# Mutating a minibinder against a DUF3515 family protein

The starting design was a 68-residue minibinder, modelled with its third strand and first helix against a DUF3515 family protein from a Streptosporangiales bacterium. All structures and outcomes here were computed rather than measured, with the effects of mutations inferred from the predicted complex.

The target, possibly one domain of the protein: MCGCARTPEVSPPRPTGQAASACRALADRLPARVSDEERRETDPSSPFTAAWGDPPITVRCGVRKPAQLTPTAMLFTVDDVDWLPLPQDSDAPTRFYAVERRAYVEVVVPAEHAPASDALVDLGKAIAATIPKDPG

The starting binder: KVKIIDKGDHIEVYAPIDEDRGIKIRWNPPEKDIKEVKKFLEENAKLIKKVIPPKVYEELMEEFEKLQ

Computed backbone of the complex, before any changes:
Amino acid sequence: MCGCARTPEVSPPRPTGQAASACRALADRLPARVSDEERRETDPSSPFTAAWGDPPITVRCGVRKPAQLTPTAMLFTVDDVDWLPLPQDSDAPTRFYAVERRAYVEVVVPAEHAPASDALVDLGKAIAATIPKDPG
Amino acid sequence: KVKIIDKGDHIEVYAPIDEDRGIKIRWNPPEKDIKEVKKFLEENAKLIKKVIPPKVYEELMEEFEKLQ
Repeated sequence: MCGCARTPEVSPPRPTGQAASACRALADRLPARVSDEERRETDPSSPFTAAWGDPPITVRCGVRKPAQLTPTAMLFTVDDVDWLPLPQDSDAPTRFYAVERRAYVEVVVPAEHAPASDALVDLGKAIAATIPKDPG
Repeated sequence: KVKIIDKGDHIEVYAPIDEDRGIKIRWNPPEKDIKEVKKFLEENAKLIKKVIPPKVYEELMEEFEKLQ
């Protein structure tokens, strides 16, 4: 059995304007390793998607504002990037949205890569460098 | 070091990950006294420990015991 899993299927978002420009800048800054996992291709290939490891940690840059982003939602700030963990009513959130920035970034961190902070730190540095805050 | 900061419209609790990095946990509680902040962190302990290392969470909670 091949140790290389099928190329992760990650649906690319379709951002426009300033969000698209920011996400292209992010694509140029994404690290080769996240949570000590090697980067992989995604299917389809897109500047707005990325993946690392198996099971994959995935990025989708330019997603819509998550409906769960409410005034009462708990946020985690990692190196100046605000993350919304979902589901918030779960003991094991696997989906994290970078929020309050020009583009929303979805990061999926499978439970096998917990705690998520390693991935959020690695990705957060790239996000902070490329996607300006937009308090909005 | 663990810090609790009242920003007016929300509370921030800073939890260091290592010597160079940290995580702030922020939310808008209805009550901002130390007992309510600790209760919130306890009620959400399982979620928080999936985001930050469990050892860091335990150190945070030890600091809260000292504040009472």

The binder's strand paired with the target through backbone hydrogen bonds, Lys24 to target Thr77 and Arg26 to target Leu75. Binder Ile23, Ile25, Leu47 and Ile48 gathered around target Phe76 and nearby Met74. At the end of the helix, binder Lys50 and Val51 hydrogen-bonded to the backbone of target Ala116. Each step began from the current lead, initially this design.

## p.Arg21Tyr/p.Asn28Asp/p.Phe40Trp

The first step, p.Arg21Tyr/p.Asn28Asp/p.Phe40Trp, gave a far poorer predicted binder and was dropped. Binder Arg21 had rested against target Val121, Phe40 against target Met74, and Asn28 had grazed target Pro71. The mutant could not be placed reliably, so crowding by the larger tryptophan was only one possibility.

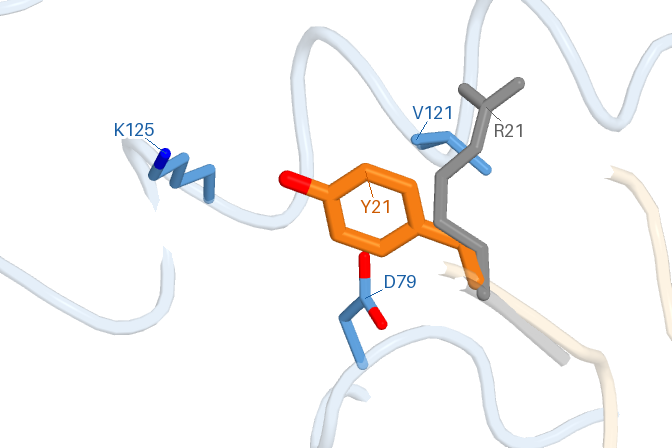
Binder p.Arg21Tyr beside target Asp79, Val121 and Lys125, with the old side chain gray, the new one orange and target residues blue. Here and below, any dashes link polar atoms that lie close in one sampled model; some don't hold up in repeat predictions, and the text doesn't count them.

## p.Ile23Thr/p.Asn44Gln/p.Ile48Pro

With p.Ile23Thr/p.Asn44Gln/p.Ile48Pro, the design became a much poorer predicted binder, its position uncertain. Both binder isoleucines had covered target Phe76, and Asn44 had touched target Met74. Threonine adds polarity and proline disrupts helices, so either could have undermined this hydrophobic cluster.

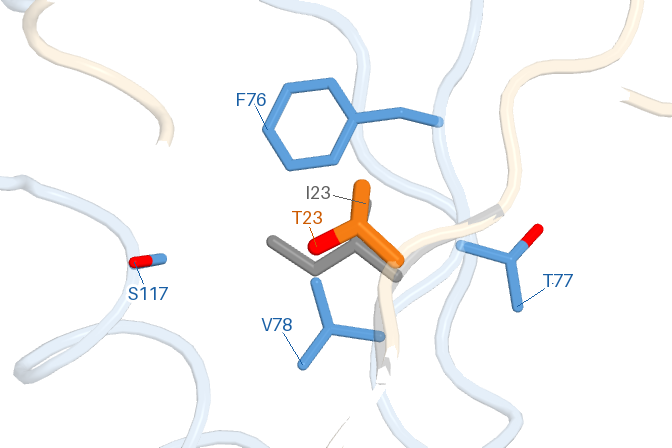
Binder p.Ile23Thr with target Phe76, Thr77, Val78 and Ser117.

## p.Lys24Arg/p.Asn44Leu

The pair p.Lys24Arg/p.Asn44Leu also produced a far poorer predicted binder. Binder Lys24 had lain against target Thr77, and Asn44 against target Met74. No dependable pose emerged, and the old contacts did not explain why.

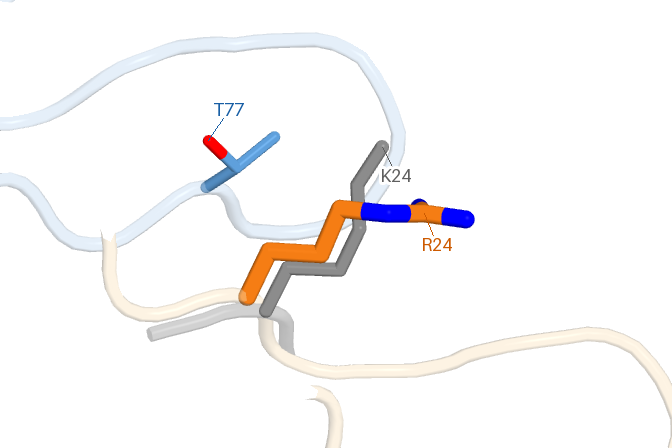
Binder p.Lys24Arg next to target Thr77.

## p.Ile17Val

After p.Ile17Val, the design was an about equally good predicted binder, and the current lead stayed. On the binder's second strand, Ile17 had only brushed target Ser117 and Val121. The shorter valine made no lasting contact, and binder Arg21 lost its packing on target Val121, suggesting that these contacts contributed little.

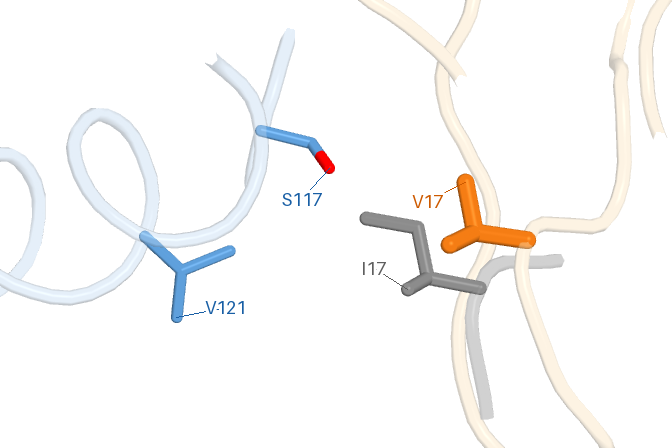
Binder p.Ile17Val with target Ser117 and Val121.

## p.Trp27Leu/p.Glu59Lys/p.Glu62Lys

Introducing p.Trp27Leu/p.Glu59Lys/p.Glu62Lys made a poorer predicted binder, which was set aside. Binder Leu27 still met target Met74, as tryptophan had, while the charge reversals lay off the interface. Despite some new packing elsewhere, binder Ile25 lost target Met74, Arg26 lost its packing on target Leu75, and Lys46 lost its salt bridge to target Asp91. The smaller side chain may have let the strand shift.

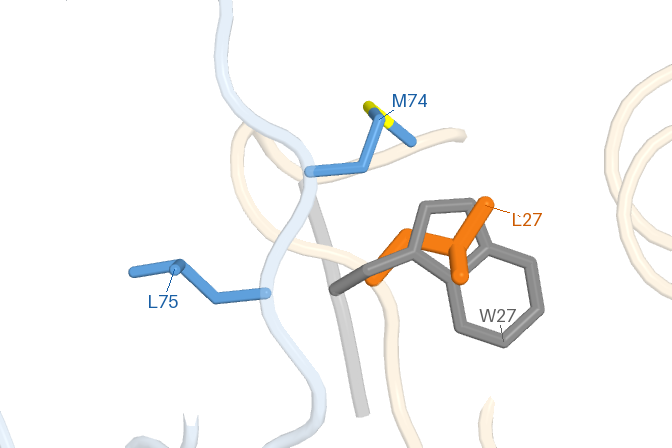
Binder p.Trp27Leu near target Met74 and Leu75, with the old binder laid onto the new pose.

## p.Ile25Leu/p.Ile52Arg/p.Pro53Ile

From p.Ile25Leu/p.Ile52Arg/p.Pro53Ile came a far poorer predicted binder with no convincing placement. Binder Ile25 had spanned target Met74 and Phe76, while Ile52 and Pro53, in the loop after the helix, lay by target Pro115. Altered strand packing, an added charge or the loss of proline's rigidity could each have contributed.

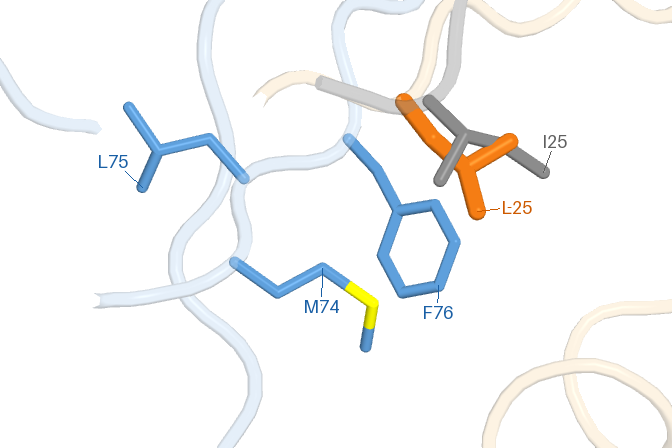
Binder p.Ile25Leu with target Met74, Leu75 and Phe76.

## p.Ile5Val/p.Leu47Asp/p.Lys55Asp

The mutant p.Ile5Val/p.Leu47Asp/p.Lys55Asp was a poorer predicted binder and was discarded. Of these binder positions, only 47 touched the target. Leucine had packed against target Met74, Phe76, Gln88 and Pro93, whereas aspartate reached only target Pro87. Neighbouring binder Lys46 also let go of target Asp91. A short, charged side chain probably suited this largely nonpolar hollow badly.

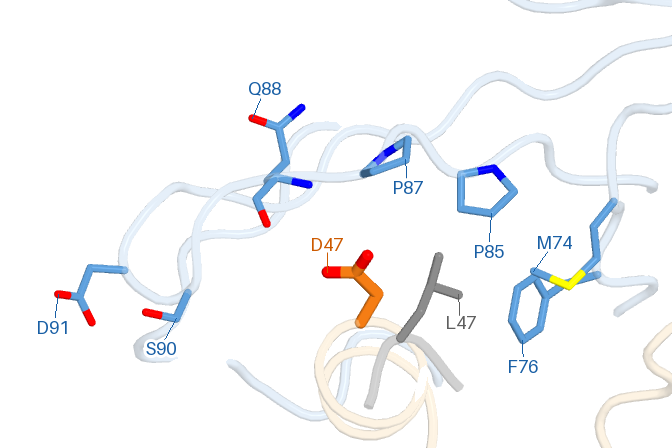
Binder p.Leu47Asp among target Met74, Phe76, Pro85, Pro87, Gln88, Ser90 and Asp91.

## p.Arg26Ser/p.Leu47Phe

Combining p.Arg26Ser/p.Leu47Phe yielded neither a better nor a poorer predicted binder, leaving the current lead in place. Binder Ser26 kept the backbone bond to target Leu75 but gave up arginine's packing there and its salt bridge to target Glu100. Binder Phe47 retained leucine's contacts and added target Pro85. A gain may have offset a loss, or neither mutation mattered much.

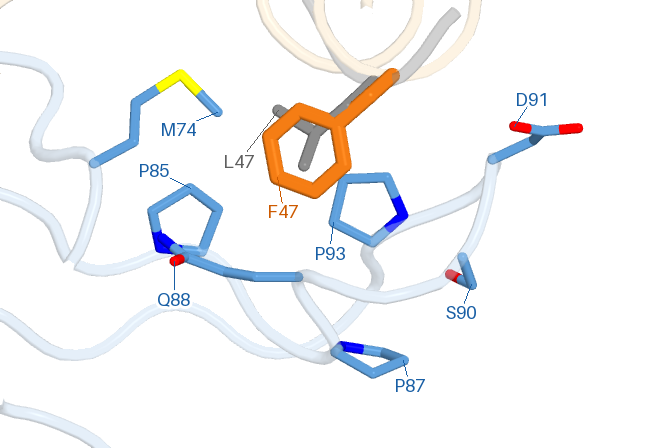
Binder p.Leu47Phe among target Met74, Pro85, Pro87, Gln88, Ser90, Asp91 and Pro93.

## p.Arg26Tyr

On its own, p.Arg26Tyr made the design a poorer predicted binder. Binder Tyr26 formed hydrogen bonds to target Thr77 and Asp82, but the salt bridge to target Glu100 and the backbone bond to target Leu75 disappeared. Binder Ile25 and Trp27 also came away from target Met74. Since serine had given up the charge while keeping the backbone bond, disturbed strand pairing seemed the likelier cause.

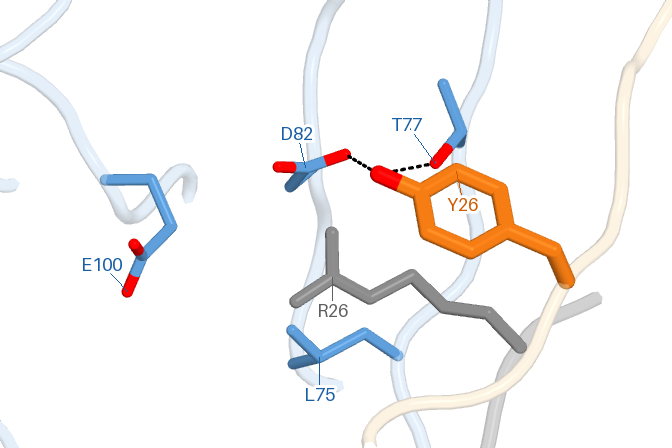
Binder p.Arg26Tyr with target Leu75, Thr77, Asp82 and Glu100.

## p.Ile23Ala/p.Ile25Leu/p.Lys49Arg

A far poorer predicted binder resulted from p.Ile23Ala/p.Ile25Leu/p.Lys49Arg, and its pose was unresolved. Binder Lys49 had merely skimmed target Pro115, but both isoleucines had packed on target Phe76. Alanine removes bulk and leucine favors strands less than isoleucine does, so those mutations were the more plausible suspects.

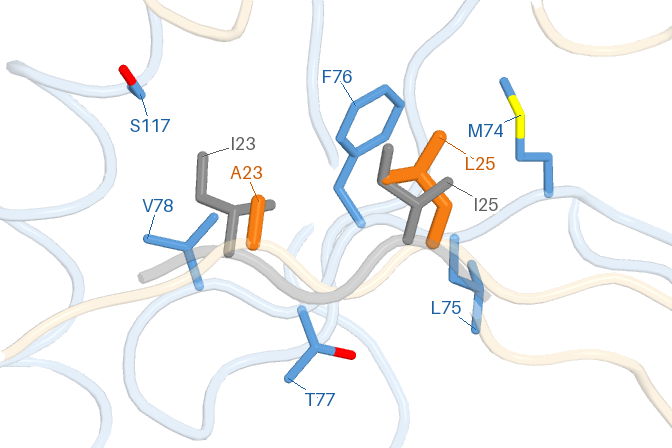
Binder p.Ile25Leu and p.Ile23Ala with target Met74, Leu75, Phe76, Thr77, Val78 and Ser117.

## p.Ile25Val/p.Asn28Leu/p.Leu47Asn

Next, p.Ile25Val/p.Asn28Leu/p.Leu47Asn gave a poorer predicted binder and was not kept. Binder Val25 held target Phe76 but no longer reached target Met74, and Asn47 retained only target Gln88. Binder Leu28 gained packing on target Leu75 as Arg26 lost it. As with aspartate at position 47, thinner hydrophobic cover was a likely cost.

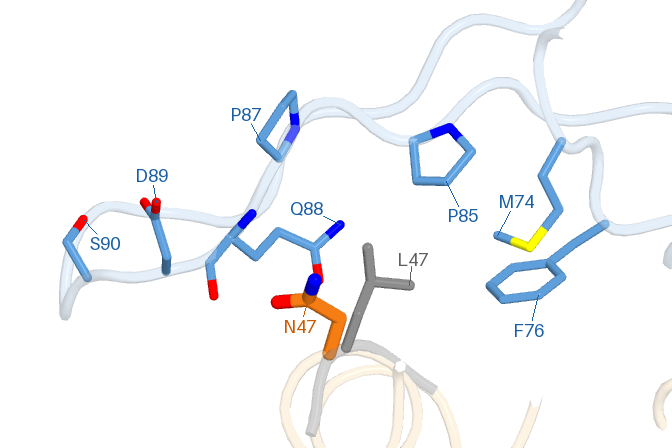
Binder p.Leu47Asn among target Met74, Phe76, Pro85, Pro87, Gln88, Asp89 and Ser90.

## p.Leu47Val/p.Lys50Tyr/p.Val51Tyr

The step p.Leu47Val/p.Lys50Tyr/p.Val51Tyr left a much poorer predicted binder that could not be confidently positioned. Binder Val51 had nestled against target Phe76 and Phe96, and Lys50 against target Ala92 and Pro93. Two tyrosines may have been too bulky to preserve the close backbone approach to target Ala116, although shortening binder Leu47 could also have mattered.

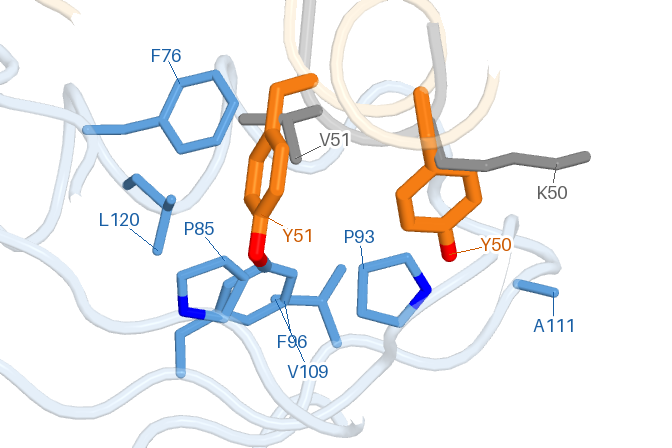
Binder p.Val51Tyr and p.Lys50Tyr with target Phe76, Pro85, Pro93, Phe96, Val109, Ala111 and Leu120.

## p.Ile52Arg

Alone, p.Ile52Arg was enough to make a far poorer predicted binder, again without a credible pose. It could therefore have accounted for the earlier triple mutant containing it. Binder Ile52 had only grazed target Pro115 and Ser117, so lost contacts explained little. Perhaps a long, charged side chain unsettled the end of the binder's helix.

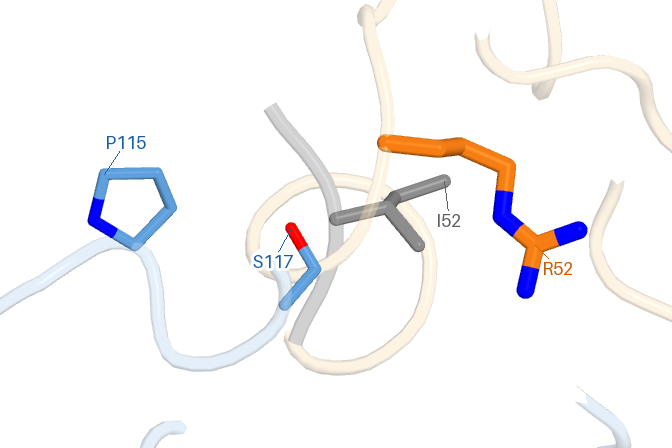
Binder p.Ile52Arg beside target Pro115 and Ser117.

## p.Lys24Leu

With p.Lys24Leu, the design became a better predicted binder and took over as the current lead. Binder Leu24 kept both the backbone bond and the packing with target Thr77, so no new contact explained the gain. A compact, uncharged side chain may simply have sat better against threonine's methyl group.

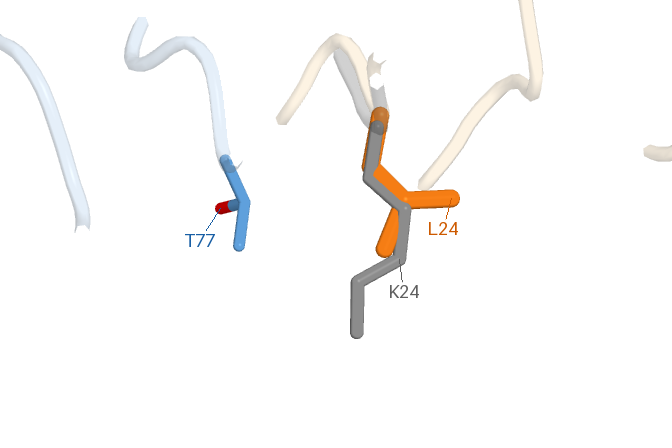
Binder p.Lys24Leu next to target Thr77.

## p.Leu24Tyr/p.Lys49Met/p.Pro53Phe

Against that new lead, p.Leu24Tyr/p.Lys49Met/p.Pro53Phe was a far poorer predicted binder and was dropped. Its placement was too uncertain to show what became of binder Leu24's contact with target Thr77, or of the contacts from Lys49 and Pro53 to target Pro115. Either aromatic ring might have been too large.

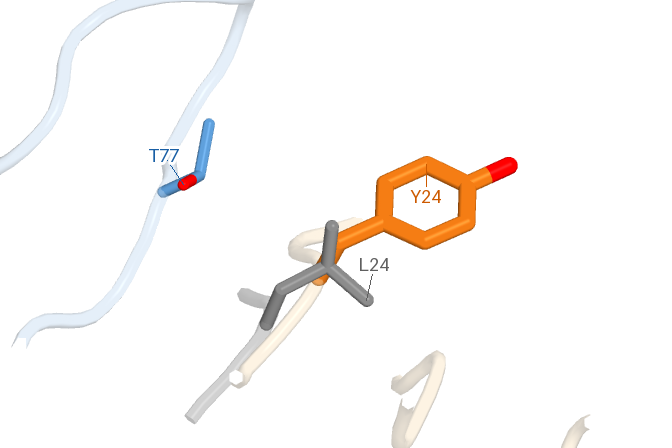
Binder p.Leu24Tyr next to target Thr77.

## p.Ile17Leu/p.Leu47Met

The pair p.Ile17Leu/p.Leu47Met produced a better predicted binder and was carried forward. In the current lead, binder Leu47 had touched target Met74, Phe76 and Pro85. Methionine kept these and added target Asp91 and Pro93, while binder position 17 traded a glancing contact with target Ser117 for one with target Val121. Flexible methionine plausibly filled the hollow better, though its effect was not isolated.

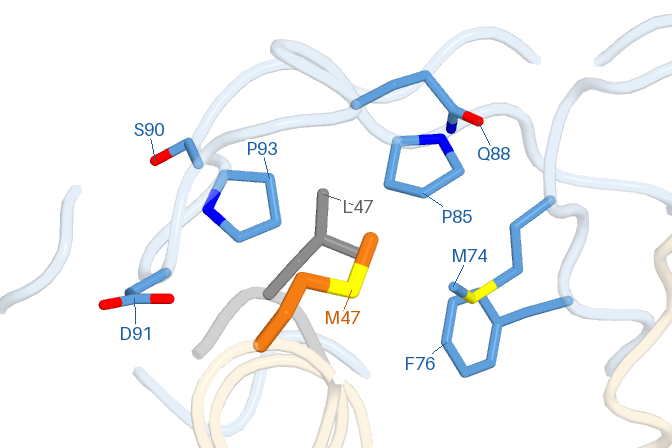
Binder p.Leu47Met among target Met74, Phe76, Pro85, Gln88, Ser90, Asp91 and Pro93.

## p.Lys1Gly/p.Lys39Arg/p.Phe64Leu

Adding p.Lys1Gly/p.Lys39Arg/p.Phe64Leu gave a better predicted binder, which became the current lead. None of these binder positions held a steady target contact before or after. The only new proximity, binder Arg21 near target Lys125, paired like charges, so the contacts did not explain the improvement.

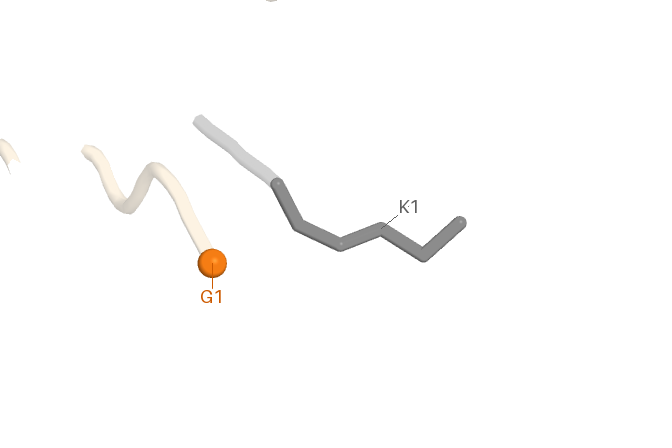
Binder p.Lys1Gly, with no target residue close enough to be drawn.

## The resulting design

The best design overall carried p.Lys1Gly/p.Ile17Leu/p.Lys24Leu/p.Lys39Arg/p.Leu47Met/p.Phe64Leu. It was a far better predicted binder than the start, with a confidently modelled interface.

Its sequence: GVKIIDKGDHIEVYAPLDEDRGILIRWNPPEKDIKEVKRFLEENAKMIKKVIPPKVYEELMEELEKLQ

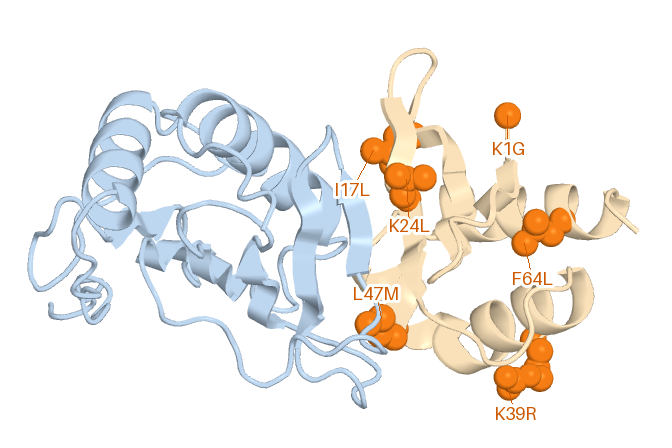
The whole final complex, with the target pale blue, the binder pale orange and side chains differing from the start as orange spheres.

## What the predictions favored

The predictions favored strand pairing with target Leu75 and Thr77, backed by hydrophobic cover over target Met74 and Phe76. On the binder's strand, that meant isoleucines at 23 and 25 and leucine at 24. Binder Arg26 formed salt bridges to target Asp82 and Glu100 in the final model, although serine was tolerated alongside Phe47.

On the binder's helix, the preferred design had a sizeable nonpolar residue at 47, namely methionine, together with Phe40 and Ile48. Lys50 and compact Val51 held the backbone bonds to target Ala116, followed by Ile52 against target Phe76 and Pro53 against target Pro115.

The clearest binder mutations to avoid, each tested alone, were arginine at 52 and tyrosine at 26. With less certainty, since they came in combinations, the predictions also disfavored short polar residues at 47, smaller side chains at 23 and 25, proline at 48, and aromatic bulk at 24, 50, 51 and 53.